# An antibody Fv against a bacterial GIY-YIG domain-containing protein

A tryptophan in a short loop between two helices is the landmark of this site, on a surface otherwise rich in glutamate and lysine. The target is a bacterial GIY-YIG domain-containing protein, and the binder is an antibody Fv. Every structure and binding effect here comes from computation rather than experiment.

Target sequence: MTWFIYLAKGKDKSLYTGITTNIKRREKEHNFDNKLGSKSLRAKRPVKIVYSELYNNQSEAREREIEIKSWKRKYKLKLIEGNNGFTRKFSSENVPGP

Starting Fv: VH: EVKLEESGGGLVQPGGSMKLSCAASGFSSRRPRMDWVRQSPEKGLEWVAEIPHVVDDEAIHYAESVKGRFTVSRDDSKSSVYLQMNSLRAEDTGIYYCSGVGFLYWGQGTLVTVSA VL: QVVLTQSPGIMSASPGEKVTITCSASSSVYELYWFQQKPGTSPKLWIYSASNLVSGVPARFRGSGSGTSYSLTISRMEAEDAATYYCQQHSDDTITFGGGTKLEIK

A model of the two together, with the target as the first chain:
């Protein structure tokens, strides 16, 4: 089953890292659904997903999520800068990062 | 396969110094963020210091209890991170772990005993 | 800095019993992690971001909470779940742990 890791940006330019099976649905949940969306993003609407990576399973996506959450903001911004709007799949040896 | 191995612990007198090493291998990231954490029966788990991706590039955060006495460093050519401990006190006694990638990976720990 | 208070400090549970361990923070936290540790071994990351199970963690575990109040729940206790559980918070530039909850099997 396909899983995505994503970075979302709130109106205050704060960054949120998450995983989902559907990027567009998850963005709508963060903006409009007070039960399924993130509480931490509720005060920061509108929220836009600005980066994503594709993985074959949830386990790989969760490990990547933990890794990216551990990064300083400037490295998360470098992922976004290197992205031109496409969801990318990377091999384990070519995963972007510091 | 990710592996972390701490070394350099042992017995030291109060006021002494010691340098711990952590050999890191198997990470997909070239410079993973890592942390030093210690554990004692009296205080349980206690975060000690961050080891940022690029040590020279950012302010390094330390626990208040060790500020000014402990210094972290890394040598990417040796895939190693270090904790220089100076002015050691009895309350610094414990097992010291290095941990990587948002605390997902841990070494086995190295025992530091500070005793007269 | 944020102080984490875990409750209870020690508890016992019979096989199949529901277990709830709590972690209370002195102020709201950004990230709340749970660790499992067995004697003679290193801590293991068990739950991250309050509710997300690390891969390989049994589905009987559940993390919940927000703000200052968090819990770890085991729906049905198993012998292998006997361990000490620690909560951990990430705020600003500091990281703190709770005092731990030792969970024993009866």
């Amino acid at each position: 089953m396909t899983w995505f890791i994503y970075l979302a940006k709130g109106k205050d330019k704060s960054l949120y890292t998450g995983i989902t099976t559907n990027i567009k649905r998850r963005e709508k949940e963060h903006n409009f659904d007070n039960k399924l969306g993130s509480k931490s993003l509720r005060a920061k609407r509108p929220v836009k997903i600005v980066y994503s990576e594709l993985y074959n399973n949830q386990s790989e996506a969760r490990e990547r999520e933990i890794e990216i959450k551990s990064w300083k903001r400037k490295y998360k911004l470098k992922l976004i800068e290197g992205n031109n709007g496409f969801t990318r799949k990377f091999s384990s040896e070519n995963v972007p990062g510091p | 396969e990710v592996k972390l191995e701490e070394s350099g612990g042992g017995l030291v007198q109060p006021g002494g110094s010691m340098k711990l090493s952590c050999a890191a291998s198997g990470f997909s990231s070239r410079r993973p963020r890592m942390d030093w954490v210690r554990q004692s029966p009296e205080k349980g788990l206690e975060w000690v210091a961050e080891i940022p991706h690029v040590v020279d590039d950012e302010a390094i955060h330390y626990a208040e209890s060790v500020k000014g006495r402990f210094t972290v460093s890394r040598d990417d050519s040796k895939s190693s991170v270090y904790l220089q401990m100076n002015s050691l006190r009895a309350e610094d006694t414990g097992i010291y772990y290095c941990s990587g990638v948002g605390f997902l990976y841990w070494g086995q720990g190295t025992l530091v005993t500070v005793s007269a | 800095q944020v102080v984490l208070t875990q409750s209870p400090g020690i508890m016992s549970a019979s096989p199949g019993e529901k277990v709830t361990i709590t972690c209370s923070a002195s102020s709201s936290v950004y990230e709340l992690y749970w660790f499992q540790q067995k004697p003679g071994t290193s801590p293991k990351l068990w739950i991250y971001s309050a509710s997300n199970l690390v891969s390989g963690v049994p589905a009987r575990f559940r993390g919940s909470g927000s703000g200052t109040s968090y819990s770890l729940t085991i729906s049905r206790m198993e012998a292998e779940d006997a361990a000490t559980y620690y909560c951990q918070q990430h705020s600003d530039d500091t990281i703190t742990f709770g005092g731990g909850t030792k969970l024993e099997i009866k």

Numbering is sequential along each chain. Antibody residues are marked heavy or light, and unmarked residues belong to the target. At the start, heavy H53 rests against W71 and Y75, heavy-chain carboxylates pair with K72 and K74, and heavy L104, light L45 and light Y48 gather around I66.

## 1. Heavy V55N

Heavy V55, in CDR-H2, has no stable contact with the target. The mutant is a better predicted binder than the starting design and becomes the current lead. The asparagine finds no regular partner either, but the Fv shifts. Hydrogen bonds form from the heavy R33 backbone to E67 and from heavy H53 to W71, and heavy Y105 meets E63, while heavy E58 loses its salt bridge to K74 and light S55 its hydrogen bond to S59. The benefit therefore seems indirect.

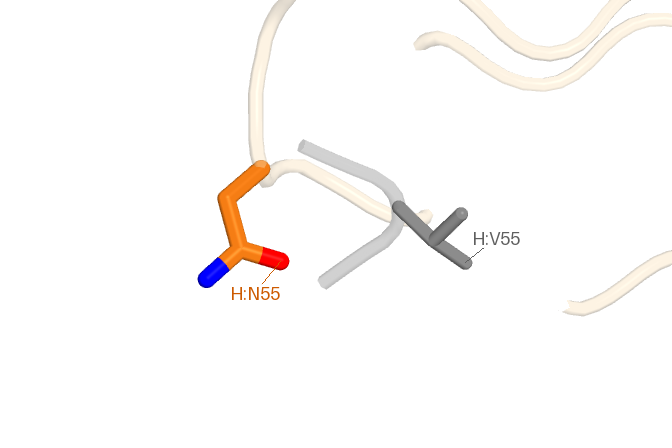
Heavy V55N, with the old binder laid onto the new pose, the old side chain gray and the new one orange; target residues, blue in the close-ups, are too distant to appear here. Here and below, any dashes link polar atoms that lie close in one sampled model; a bond that most other predictions lack is treated as absent in the text.

## 2. Heavy G102N

Heavy G102, in CDR-H3, just grazes I66, E67 and S70. Asparagine is predicted to diminish binding sharply. No reliable complex emerges, perhaps because the loop lies too close to the helix to accommodate a side chain.

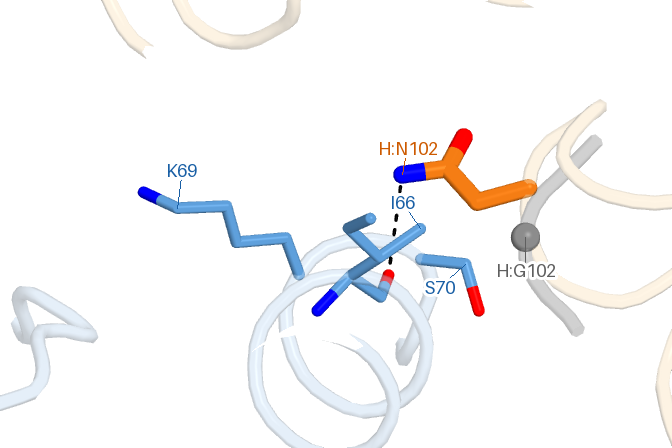
Heavy G102N beside target I66, K69 and S70.

## 3. Heavy E50M

Heavy E50, in CDR-H2, forms a salt bridge with K72. The replacement is computed to be strongly unfavorable, and the Fv can no longer be placed with confidence. Methionine offers length without charge, so it probably leaves the lysine uncompensated near the positive heavy R33.

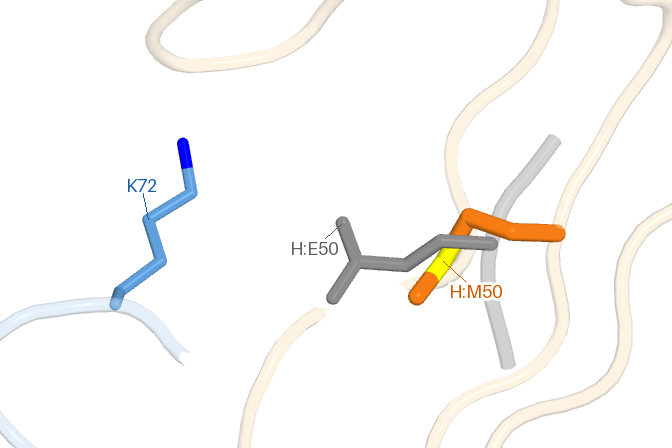
Heavy E50M with target K72.

## 4. Light S91D

Light S91, in CDR-L3, makes only glancing contact with K72. With aspartate, predicted binding is essentially unchanged, and the current lead stays. One might expect a salt bridge, but the carboxylate engages nothing consistently.

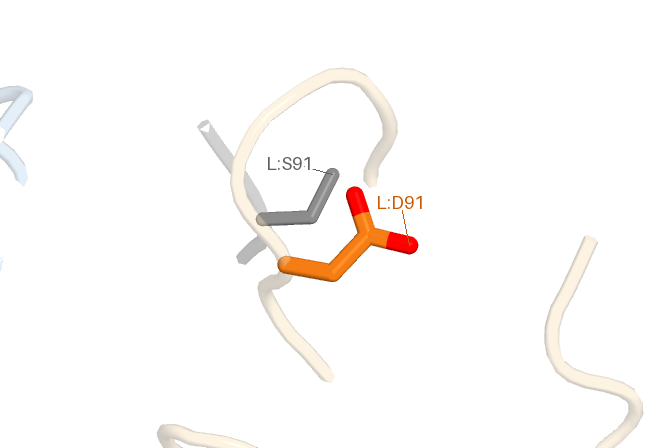
Light S91D, with no target residue near enough to draw.

## 5. Light Y48D

Light Y48, a framework residue, hydrogen-bonds to R62 and E65 and lies against E65, I66 and K69. This mutant is a far poorer predicted binder, with no dependable docking. Aspartate likely costs twice, removing the ring that covers the helix and bringing negative charge near E65.

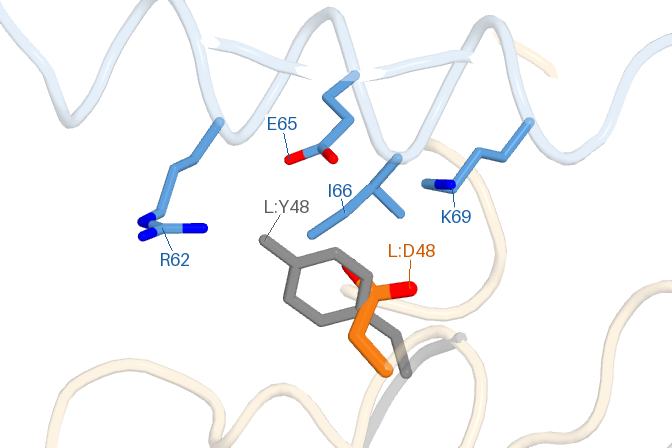
Light Y48D laid onto the earlier design's pose, with target R62, E65, I66 and K69.

## 6. Light S49R

In CDR-L2, light S49 touches K69 and hydrogen-bonds to it. Arginine is computed to be highly unfavorable and leaves the binding geometry uncertain. A long cation is plausibly both too bulky for this spot and repelled by the lysine.

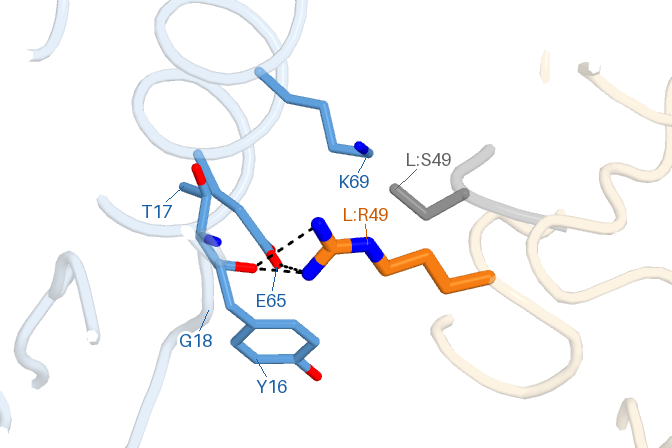
Light S49R among target Y16, T17, G18, E65 and K69.

## 7. Heavy G102S

Serine now takes the place of the glycine that skims I66, E67 and S70. It is predicted to diminish binding, though less severely than asparagine. The serine does contact I66, but even this small side chain may crowd the helix or disfavor a backbone conformation that glycine allows.

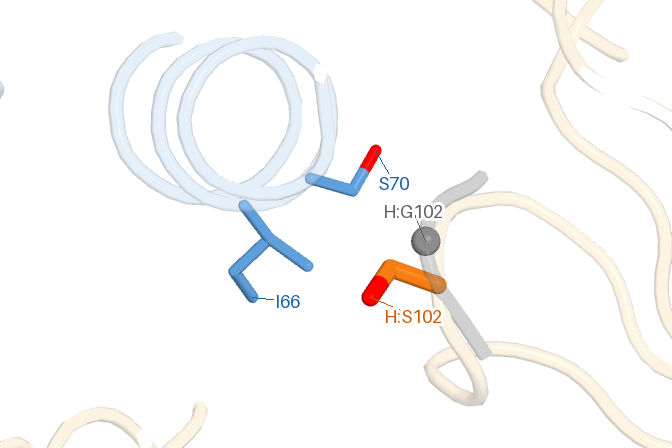
Heavy G102S with target I66 and S70.

## 8. Light S91V

This replacement puts a branched, nonpolar group where light S91 brushes K72. The result is a poorer predicted binder. Valine makes no lasting contact, and the Fv moves: heavy E58 pairs with K72 and light S55 regains S59, but heavy R33 loses its hold on E67 and S70. That trade may account for the decline.

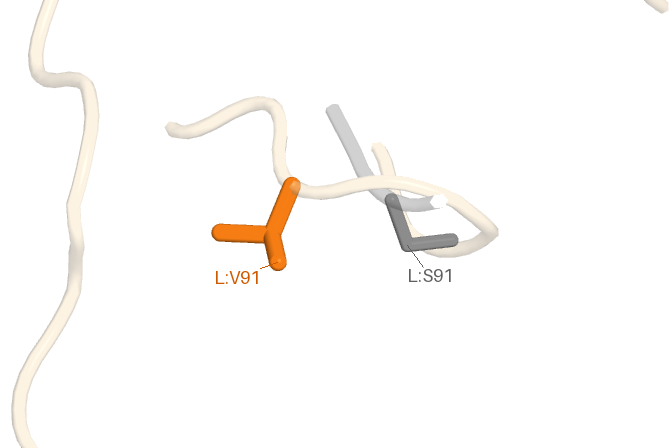
Light S91V, with no target residue within drawing distance.

## 9. Light E31Q

Light E31, in CDR-L1, forms a salt bridge with K69 in the starting design but hardly reaches it in the current lead. Glutamine is computed to be about neutral and is not kept. Its contact is just as marginal, suggesting that the charge contributes little in this orientation.

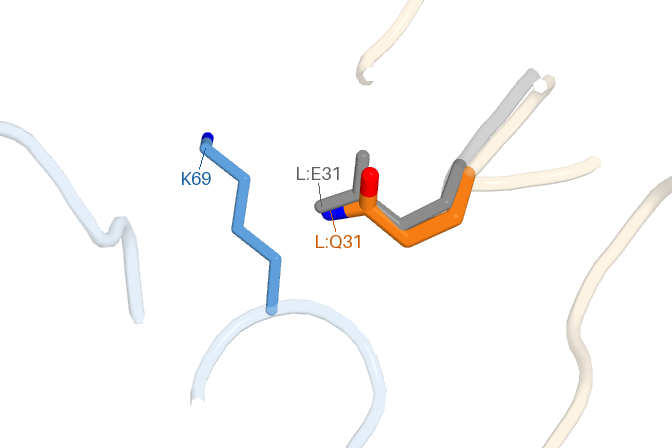
Light E31Q near target K69.

## 10. Light Y33R

Light Y33, also in CDR-L1, sits at the edge of contact with I66, K69 and S70. Arginine is predicted to boost binding and joins heavy V55N in the current lead. It only brushes K69 and S70, so the contacts do not explain the gain.

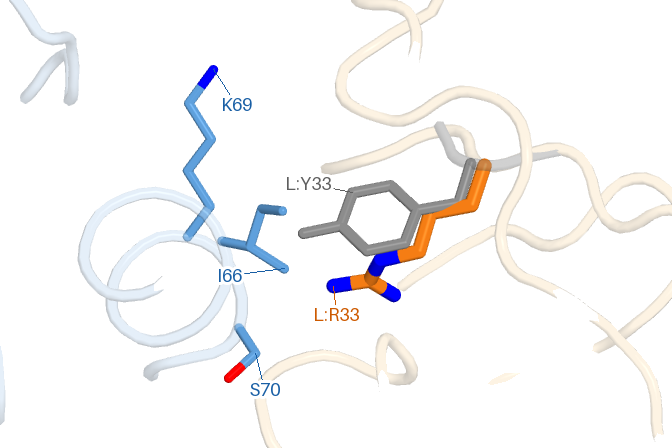
Light Y33R with target I66, K69 and S70.

## 11. Heavy R31S

Heavy R31, in CDR-H1, has no persistent partner on the target. Shortening it to serine is computed to be unfavorable. The serine has no partner either, while the Fv shifts and light L45 meets I66. No lost contact accounts for this, although weaker long-range attraction to the target's glutamates is a possibility.

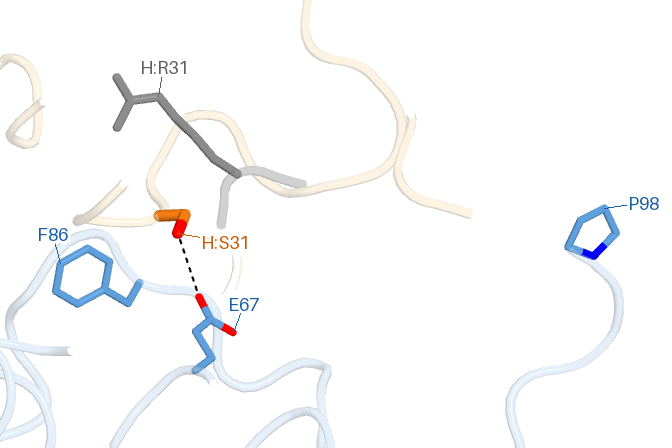
Heavy R31S with target E67, F86 and P98.

## 12. Heavy R33L

Heavy R33 hydrogen-bonds to E67 through its own backbone, and it rests on S70 and bonds to that residue's backbone. It also sits near the like charge of K72. The leucine mutant is a poorer predicted binder. The new side chain lies against Y75 and P98 instead, and heavy R30 reaches V95, but heavy H53 loses its bond to W71, and both it and heavy V54 leave Y75. Relief from charge repulsion apparently cannot repay these losses.

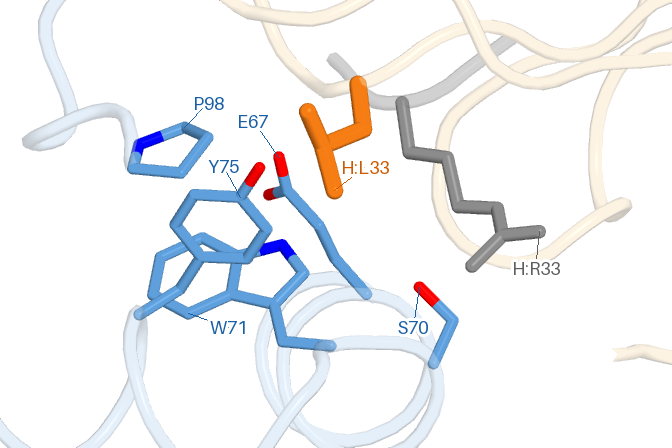
Heavy R33L amid target E67, S70, W71, Y75 and P98.

## 13. Heavy R33I

The same arginine, with its bonds to E67 and S70, becomes isoleucine. This too is predicted to diminish binding. Isoleucine contacts W71, Y75 and P98, and nearby CDR-H1 residues pick up E93 and V95, but heavy H53 comes away from W71 and Y75. Both aliphatic replacements seem to give up polar anchoring and compete for a surface already covered.

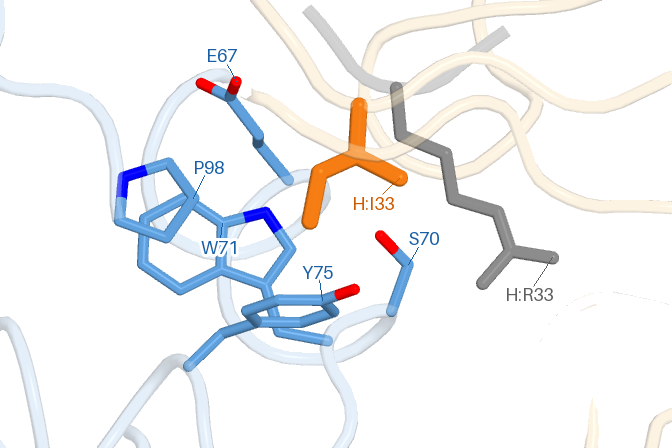
Heavy R33I amid target E67, S70, W71, Y75 and P98.

## 14. Heavy S28Y

Heavy S28, in CDR-H1, does not regularly touch the target. Tyrosine leaves predicted binding about where it was, so the current lead stands. The ring reaches E63 and R64, and light L45 meets I66, but added surface against flexible, charged side chains may be worth little.

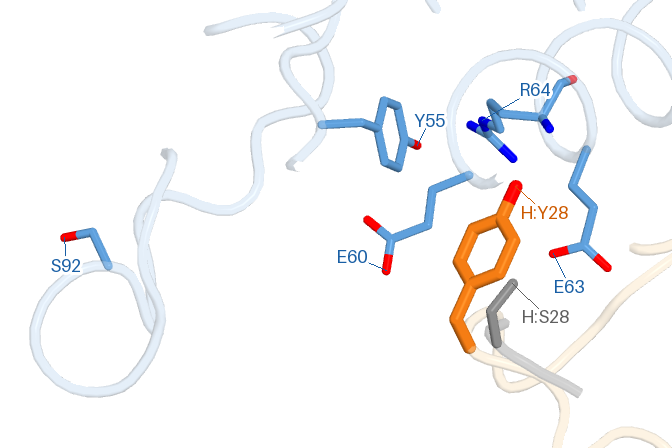
Heavy S28Y with target Y55, E60, E63, R64 and S92.

## 15. Light S49Q

Here glutamine replaces the serine that hydrogen-bonds to K69. The change is computed to be unfavorable. Both the bond and the packing with K69 survive, and heavy D56 even gains a salt bridge to K74, so the contacts offer no explanation. Taken with the arginine mutant, it suggests a preference for a short side chain.

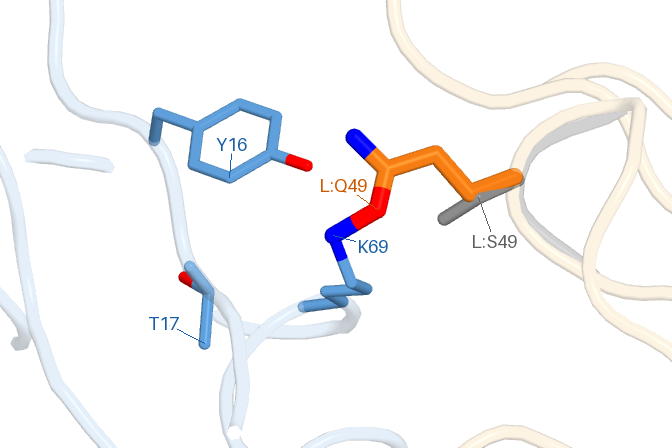
Light S49Q beside target Y16, T17 and K69.

## 16. Heavy G102Y

An aromatic ring goes in where heavy G102 lightly touches I66, E67 and S70. The mutant is a much poorer predicted binder and has no convincing bound arrangement. Serine, asparagine and tyrosine all lose to glycine, the larger two by more, which points to a shortage of room.

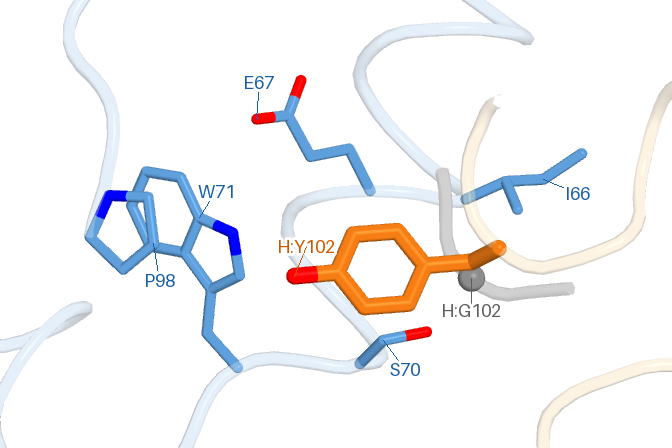
Heavy G102Y with target I66, E67, S70, W71 and P98.

## 17. Heavy P52L

Heavy P52, in CDR-H2, makes no sustained contact with the target. Leucine is computed to be favorable and is carried into the current lead. It settles against W71 and Y75 as the Fv shifts and heavy H53 gives up both. Heavy V54 gains W71 and K78, and heavy R33 now packs against E67. Leucine here probably helps by covering the aromatic pair while the arginine stays engaged, and removing proline may also let the loop adjust.

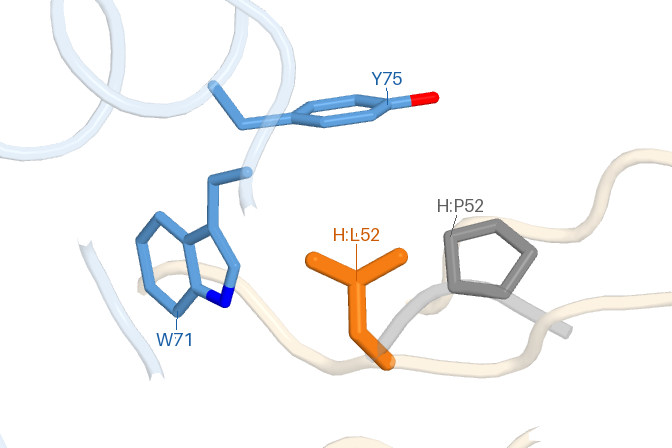
Heavy P52L with target W71 and Y75.

## 18. Light Y30S

Light Y30, in CDR-L1, lacks a steady partner on the target. Serine makes no appreciable difference to predicted binding and is not retained. It is equally unengaged, as expected for a position outside the working interface.

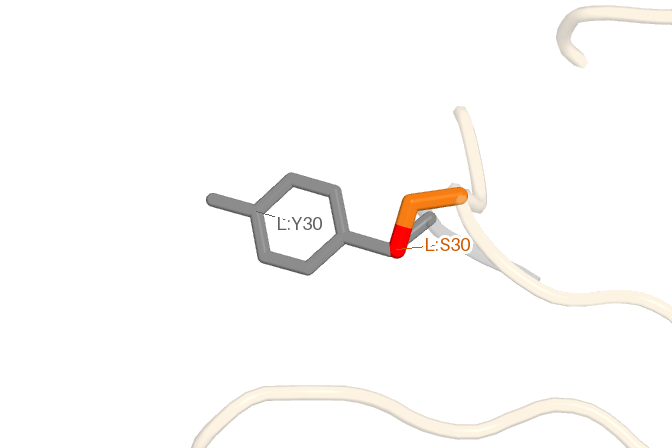
Light Y30S, with no target residue close enough to show.

## The final design and what the target wants

The best design combines heavy V55N, light Y33R and heavy P52L. It is a far better predicted binder than the start, with a confidently modelled interface.

Final Fv: VH: EVKLEESGGGLVQPGGSMKLSCAASGFSSRRPRMDWVRQSPEKGLEWVAEILHVNDDEAIHYAESVKGRFTVSRDDSKSSVYLQMNSLRAEDTGIYYCSGVGFLYWGQGTLVTVSA VL: QVVLTQSPGIMSASPGEKVTITCSASSSVYELRWFQQKPGTSPKLWIYSASNLVSGVPARFRGSGSGTSYSLTISRMEAEDAATYYCQQHSDDTITFGGGTKLEIK

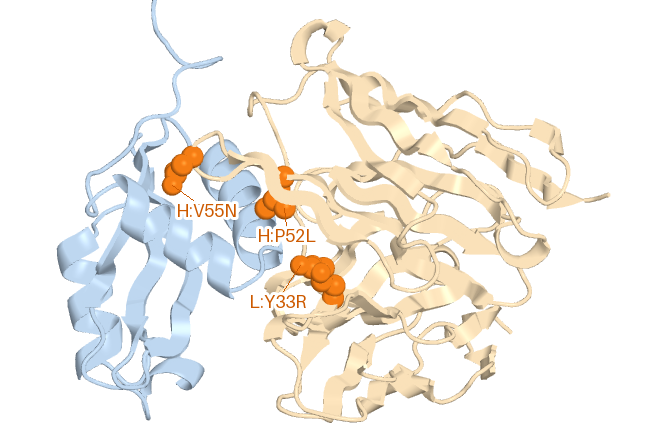
The whole final complex, with the target pale blue, the binder pale orange and the side chains that differ from the start as orange spheres.

The predictions favor nonpolar cover for W71 and Y75, supplied from CDR-H2 by heavy L52 and heavy V54, with polar groups around it. In the final complex, heavy N55 hydrogen-bonds to N83, R88 and the K78 backbone, contacts it lacks when first introduced. Heavy D57 pairs with K78, and heavy H61 bonds to Y75.

Along the helix from E63 to S70, they favor arginine at heavy 33 to hold E67 and S70, tyrosine at light 48 over E65, I66 and K69, and a small hydrogen-bonding serine at light 49 for K69. Heavy V101, heavy L104, heavy Y105 and light H90 complete this face, though no mutant tests them. Arginine is also preferred to tyrosine at light 33, for unclear reasons.

The predictions argue against adding a side chain at heavy 102, lengthening light 49, putting aspartate at light 48 or making heavy 33 aliphatic. They also favor keeping heavy E50, although its salt bridge to K72 is not among the final contacts. Even positions with little direct contact need care, since heavy R31S and light S91V each shift the Fv and lower predicted binding.